Side-chain edits in a nanobody directed at a Demequina leucine rich repeat variant

The site on this target, a leucine rich repeat variant from Demequina, is a mostly helical surface on which alanines, glycines and a phenylalanine lie among acidic and basic side chains. A binder has to cover the nonpolar patches while accommodating the charges around them. All structures and outcomes described here were computed, and none came from a binding measurement.

Target sequence: MLNESRPGAPGPLDPSLSDNDLAQLARSDEAKVRAGAAAHPNTPLTLILKLARDEANSVRAGVARNPRRDIPEEVFRELASDKAPDVVFALIANDAVPDSVIARVMRGKHKDAIGPAKARLAKKGGGMTGLLGALRS

Starting nanobody (VHH): QVQLQESGGGLVQPGGSLRLSCAASGSVGGIGIMGWYRQPPGKQREWVATIISPTRIIYADSVKGRFAISRDNAKNTVYLQMNDLKPEDTAVYYCNAYAEYELSWGQGTQVTVSS

Backbone model:
């Protein structure tokens, strides 16, 4: 489902943007603009991989929330250890991110993310039972 | 950018109830994860409850069965209904929200449970 956004706000960009448009946004001096490209479902994968290592937390969080199913899991695993809590929360919010990555968040250094990660994993009966199932899968 | 404001704290006797609210404002599109945390006197902040959707809610063991988190998406507000309050529930309660590529925290509201 496409998220509705207002002009100038960080969020999903126009879905009709071309690859060339997205590449220009990915090179912007403004982190908010690069974050939009990082989160865009049509941004070429090569640009997504570059943006995953961007200096700005918001851009890496954009990659972490990207809905594409073909982003290599190792990209998300690296982001699960990100120093920024924004990036880790973005992973938890993204249904495209595998449960194994969310389980890494639960074992990570961001104490505030453990509860939200549990909530994400709880669909299999809640609490510890859901957690154990996710870890064994 | 999202701004969060908690309200509803106060002084109650053991066994009482309070309802906390956390209103989100600013660039509120796409709020996905909201939660409540608390910081008891002299202790580190601890997680209380998280809501991702009406069917993805989880509580800390210490509050399960007594607290209920809910969200009104039209108002971009999360609530924490706190029942059967105990002295150990005394803390500053904080909400947070993940939205717009950012995690935001409120300033907190004091809950004191004392006879």
């Amino acid at each position: 489902m496409l998220n509705e956004s207002r002009p100038g706000a960080p969020g999903p960009l126009d879905p009709s943007l071309s690859d060339n448009d997205l590449a220009q946004l990915a090179r912007s001096d403004e982190a908010k603009v690069r974050a939009g490209a990082a989160a865009h479902p049509n941004t070429p994968l090569t640009l997504i991989l570059k943006l995953a290592r961007d200096e700005a937390n918001s851009v890496r969080a954009g990659v972490a929330r990207n809905p594409r199913r073909d982003i290599p899991e190792e990209v998300f695993r690296e982001l699960a250890s990100d120093k920024a809590p924004d990036v880790v929360f973005a992973l938890i919010a993204n249904d495209a991110v595998p449960d194994s990555v969310i389980a890494r968040v639960m074992r990570g250094k961001h104490k505030d993310a453990i509860g939200p990660a549990k909530a994400r994993l709880a669909k299999k009966g809640g609490g510890m039972t859901g957690l154990l199932g996710a870890l064994r899968s | 950018q999202v701004q969060l404001q908690e309200s509803g704290g106060g002084l109650v006797q053991p066994g009482g109830s309070l309802r906390l609210s956390c209103a989100a404002s600013g660039s509120v599109g796409g709020i996905g994860i909201m939660g409540w945390y608390r910081q008891p006197p002299g202790k580190q902040r601890e997680w209380v409850a998280t809501i991702i959707s009406p069917t993805r809610i989880i509580y800390a063991d210490s509050v399960k069965g007594r607290f209920a988190i809910s969200r009104d998406n039209a108002k971009n507000t999360v609530y924490l209904q706190m029942n059967d309050l105990k002295p150990e529930d005394t803390a500053v309660y904080y909400c947070n929200a993940y939205a717009e590529y950012e995690l935001s925290w409120g300033q907190g509201t004091q809950v004191t449970v004392s006879s």

Residues are numbered sequentially along each chain, without an antibody numbering scheme, and belong to the binder unless marked as the target's. Each mutant was compared with its parent, the best design up to that point.

1. E100Q/Y101F/L103S changed three CDR3 residues. E100 had grazed target P10 and R65, Y101 had rested on target A39, G62 and R65, and L103 had lain against target F89 while its backbone hydrogen-bonded to target D86. Predicted affinity fell sharply. No reliable binding geometry emerged, and the loss could not be assigned to one edit.

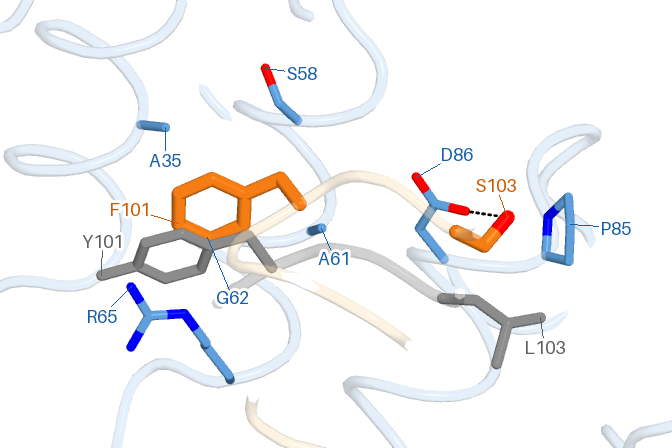
Y101F and L103S near target G62, R65 and D86, with old side chains in gray, new ones in orange and target residues in blue. Dashes in these pictures mark polar contacts in a single prediction; the text follows the consensus of the predictions, so the two can differ.

2. Y101F alone removed the hydroxyl from the ring lying on target A39, G62 and R65. Computed binding was essentially unchanged, and the parent was kept. Phenylalanine retained those contacts and added target A35 and A61, while T55 and R56 reached target K123. The hydroxyl therefore seemed dispensable, which cast suspicion on the other two edits of mutant 1.

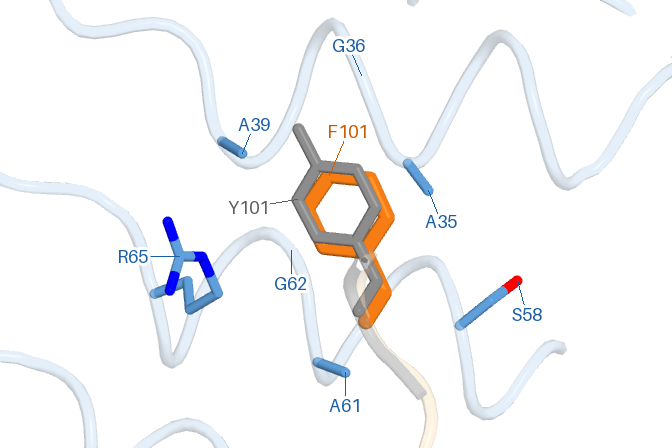
Y101F among target A35, A39, A61, G62 and R65.

3. L103Y put a phenol in place of the leucine that touched target F89 and D86. The modelled interaction became much weaker. Tyrosine contacted target P85, D86 and F89 but lacked the backbone hydrogen bond, suggesting that the larger ring displaced the main chain.

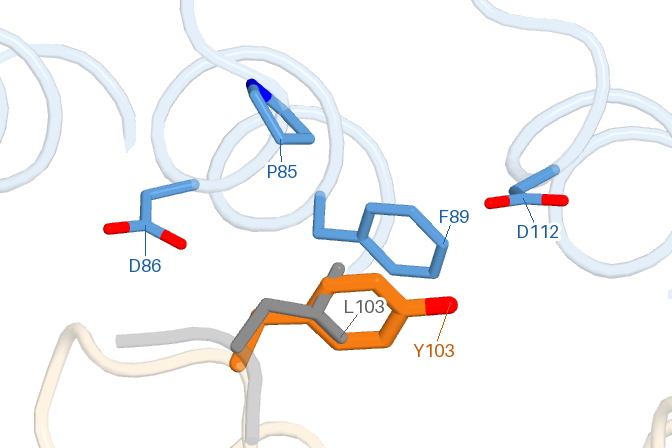
L103Y beside target P85, D86 and F89.

4. I33V/I52M/L103F altered one hydrophobic residue in each CDR. I33 had met target F89, I92 and A93, I52 had met target A119 and R120, and L103 had met target D86 and F89. Computed binding went down steeply. The complex could not be modelled with confidence; a ring at 103 may again have fitted poorly, although that edit was not isolated.

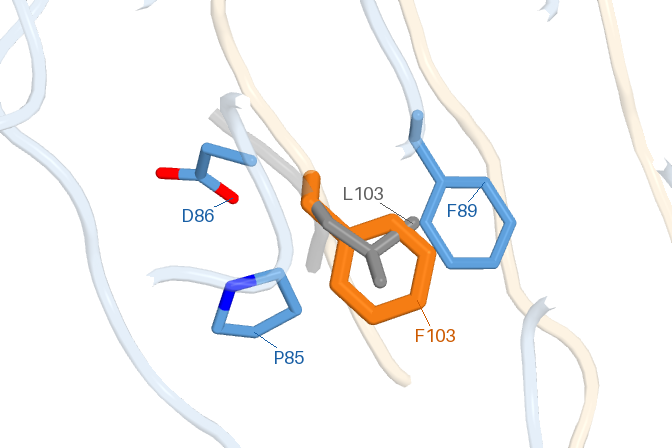
L103F with target P85, D86 and F89.

5. I33V/Y98N/Y101H shrank three side chains: I33 on target F89, I92 and A93, CDR3 residue Y98 on target D86, F89, A90 and A93, and Y101 on target A39, G62 and R65. Predicted affinity fell. V33 lost target F89, N98 kept only that contact, and H101 lay on target A35, S58 and G62. Thinner nonpolar coverage probably outweighed a new hydrogen bond from the E100 backbone to target R65.

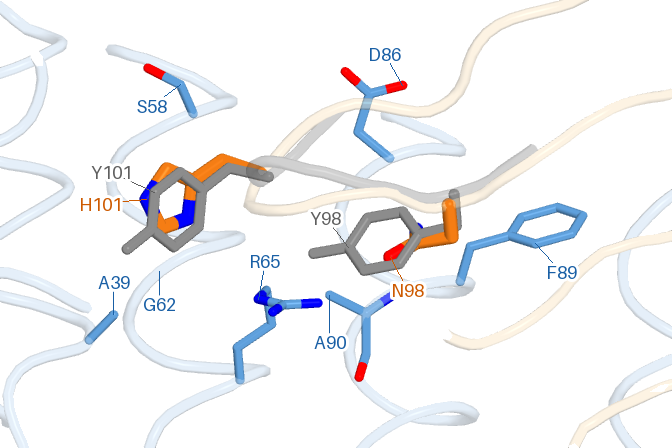
Y101H and Y98N near target S58, G62, D86 and F89.

6. N96F enlarged a CDR3 residue that had only brushed target F89. This edit was expected to reduce affinity greatly. With no dependable structure to inspect, one plausible explanation was that the space beside target F89 could not hold another ring.

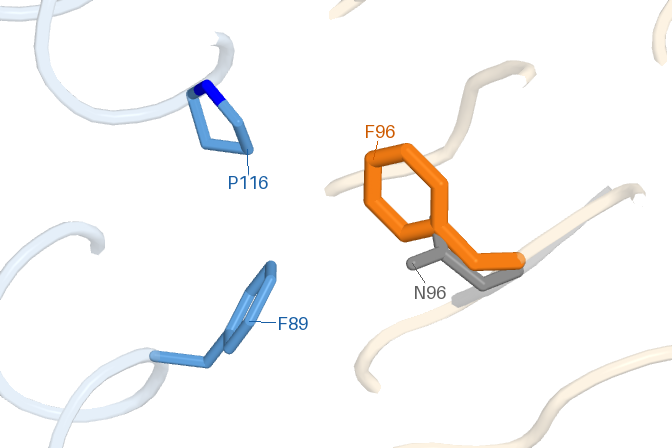
N96F with target F89 and P116.

7. I33H introduced a polar ring where the CDR1 isoleucine had covered target F89, I92 and A93. The modelled interaction weakened. Histidine kept target I92 and A93 but lost F89; elsewhere, I52 left target R120 and R56 gained target K123. An aliphatic side chain apparently suited this nonpolar patch better.

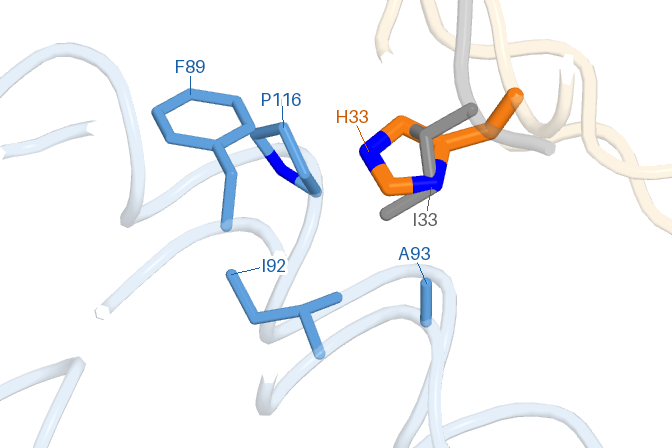
I33H facing target F89, I92 and A93.

8. G30L/Y98R/E102M replaced a CDR1 glycine with no persistent contact, the tyrosine spanning target D86, F89, A90 and A93, and a CDR3 glutamate at the edge of target D86. Predicted affinity fell far below the parent's. No trustworthy pose was found. Burying arginine against a largely nonpolar surface may have been costly, but the three effects could not be separated.

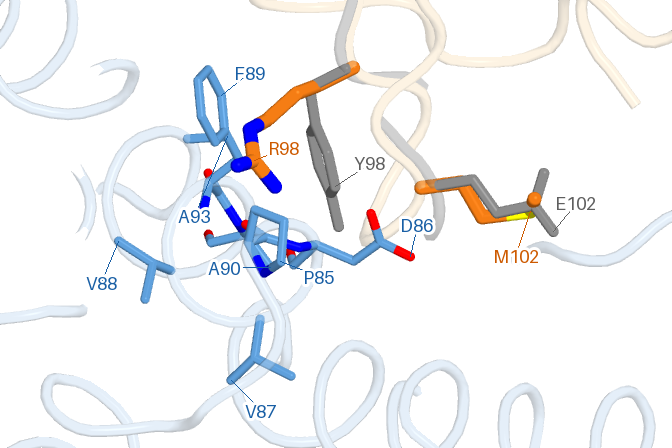
Y98R and E102M, superimposed on the parent's pose, near target D86, F89, A90 and A93.

9. Y98H placed a smaller ring at the position contacting target D86, F89, A90 and A93. Computed binding stayed about level, and the parent was retained. Histidine only grazed target F89, and the binder shifted so that R56 no longer sat close to the like-charged target R120. Relief of that repulsion may have offset the lost packing.

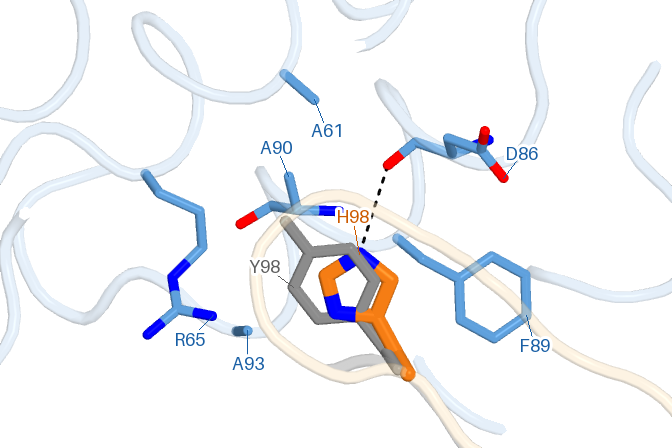
Y98H with target D86, F89, A90 and A93.

10. N96S/E100T/L103V shortened N96, which had skimmed target F89, E100, which had skimmed target P10 and R65, and L103, which had engaged target D86 and F89. Computed binding went down. S96 had no lasting contact, T100 still brushed target R65, V103 kept both of leucine's interactions, and Y101 gained target A61. These small differences did not explain the decline.

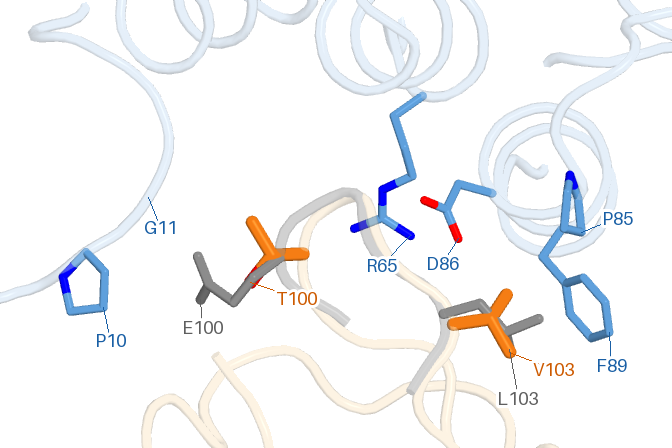
L103V and E100T near target P10, R65, D86 and F89.

11. V28T/G32A/E100G changed two CDR1 residues lacking stable target contacts and the glutamate lightly touching target P10 and R65. Predicted affinity rose, and this mutant became the parent. T28 still made no steady contact, A32 just reached target A93, and G100 grazed target R65. Such marginal contacts offered little explanation; altered loop conformation was a possibility, and no single edit could be credited.

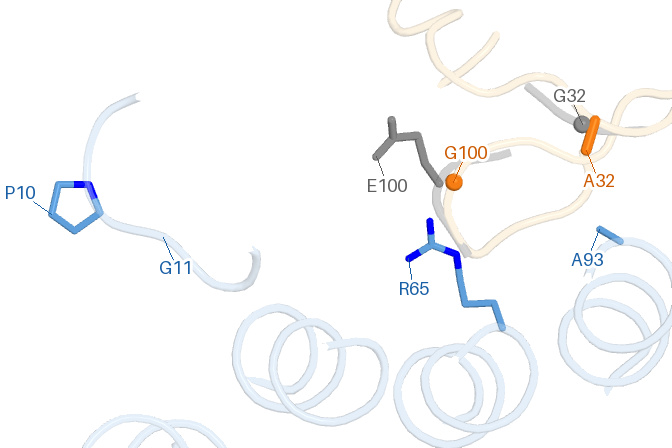
E100G and G32A near target P10, R65 and A93.

12. T50K put a long cation in place of the CDR2 threonine seated on target P116 and A119. The modelled interaction grew far weaker. The binder could no longer be placed reliably, perhaps because lysine found neither room nor a countercharge against these small nonpolar residues.

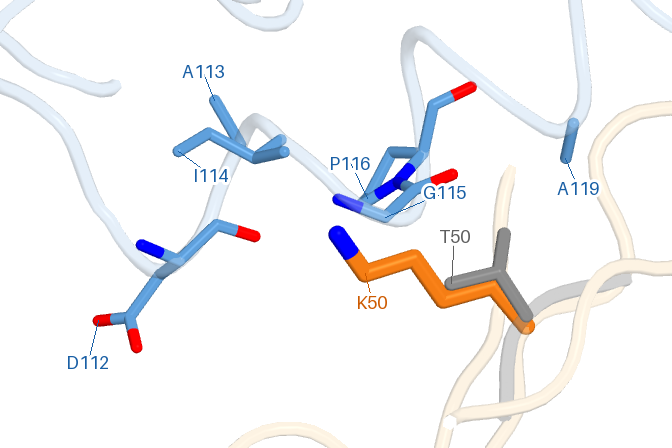
T50K, superimposed on the parent's pose, near target G115, P116 and A119.

13. G100R added a basic side chain where glycine had lightly touched target R65. Predicted affinity held roughly steady, and the edit was not carried forward. Arginine brought a like charge close to target R65, so its tolerance suggested a peripheral position where solvent could screen the repulsion.

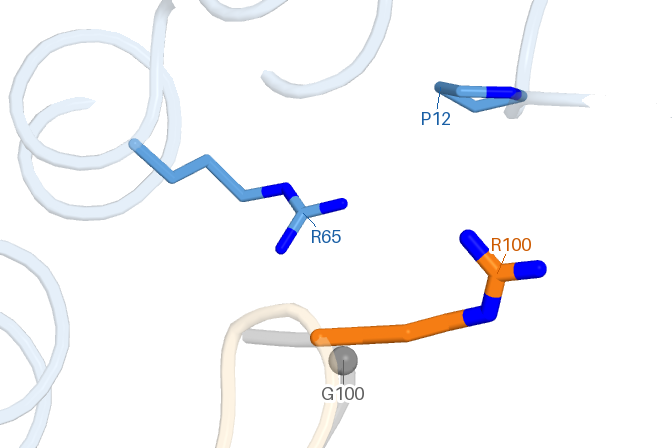
G100R with target P12 and R65.

14. L103A truncated the leucine that lay on target F89 and bonded through its backbone to target D86. Computed binding dropped heavily. No convincing complex was obtained. Together with L103Y, this implied a narrow size requirement, with alanine too small to cover the target's ring and tyrosine too bulky.

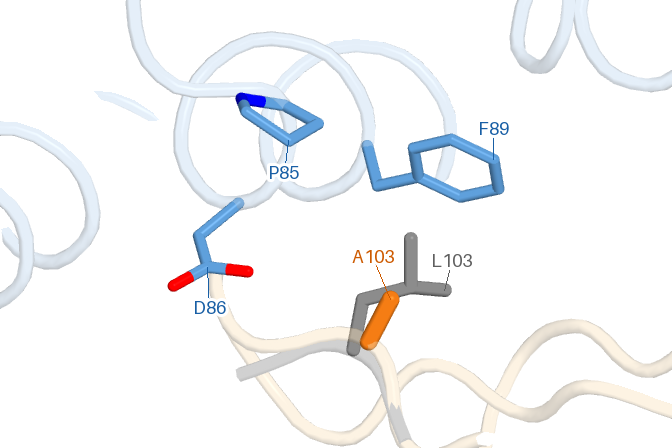
L103A, superimposed on the parent's pose, beside target P85, D86 and F89.

15. E102K reversed the charge of the CDR3 residue in glancing contact with target D86. The edit was expected to enhance affinity and was carried into the parent. Lysine touched target D86 just as lightly and formed no salt bridge, so the gain probably reflected longer-range attraction replacing repulsion between two acids.

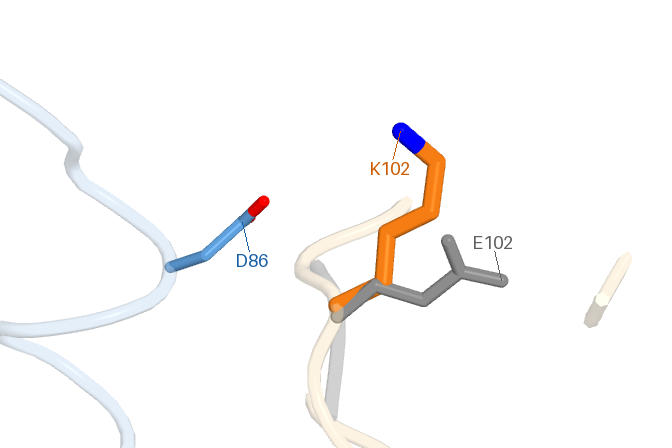
E102K near target D86.

16. I58G removed the CDR2 side chain that had rested on target K118 and A119. The modelled interaction got stronger, and the edit was kept. Glycine scarcely touched target A119, but in the framework W47 gained packing against target P116 and D61 formed a salt bridge with target K118. Removing the branched side chain may have let the framework settle closer to this helix.

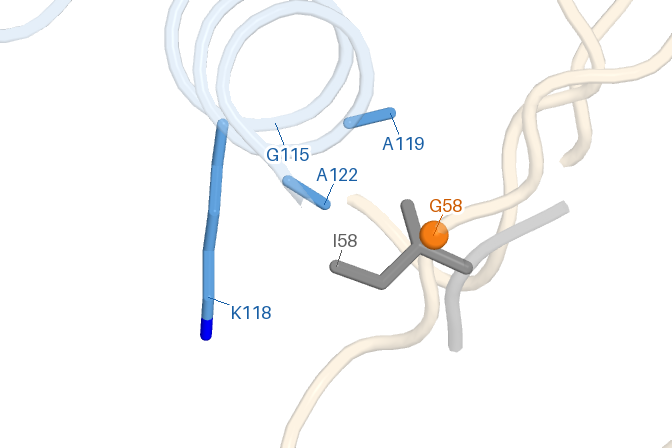
I58G beside target G115, K118 and A119.

The best design overall was mutant 16, which carried V28T/G32A/I58G/E100G/E102K. Its predicted affinity was far above that of the starting nanobody, and its interface was modelled with confidence.

Final sequence: QVQLQESGGGLVQPGGSLRLSCAASGSTGGIAIMGWYRQPPGKQREWVATIISPTRIGYADSVKGRFAISRDNAKNTVYLQMNDLKPEDTAVYYCNAYAGYKLSWGQGTQVTVSS

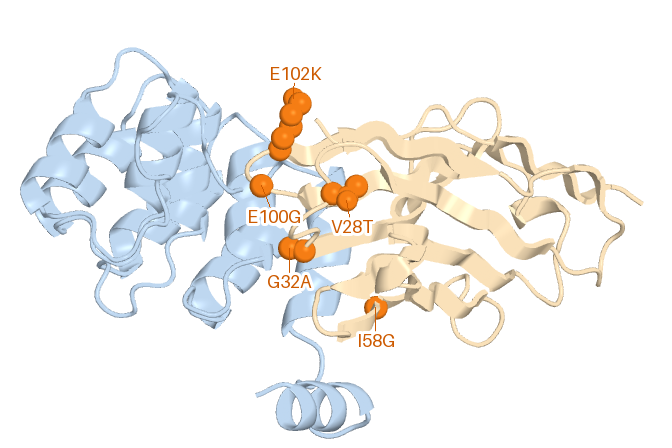
The whole final complex, with the target in pale blue, the binder in pale orange and the side chains that differ from the start as orange spheres.

The predictions favored closely fitted nonpolar contacts on the target helix bearing D86, F89, I92 and A93. Leucine was the preferred residue at 103, covering target F89 while its backbone bonded to target D86, and isoleucine was preferred at 33. Y98 covered the same helix, although histidine was tolerated with a shift in pose. At 101, either tyrosine or phenylalanine served against target A39, G62 and R65.

Along the target helix from D112 to R120, the favored design used T50, I52 and W47 for packing, with glycine at 58. Y37 and W105 contacted target D112, while R45, R56 and D61 formed salt bridges with target D112, D95 and K118, respectively; none of these five positions was varied. At the rim, the predictions preferred lysine to glutamate at 102 and accepted glycine or arginine at 100. They argued against alanine or tyrosine at 103, a bulky ring at 96, histidine at 33 and a long charged side chain at 50.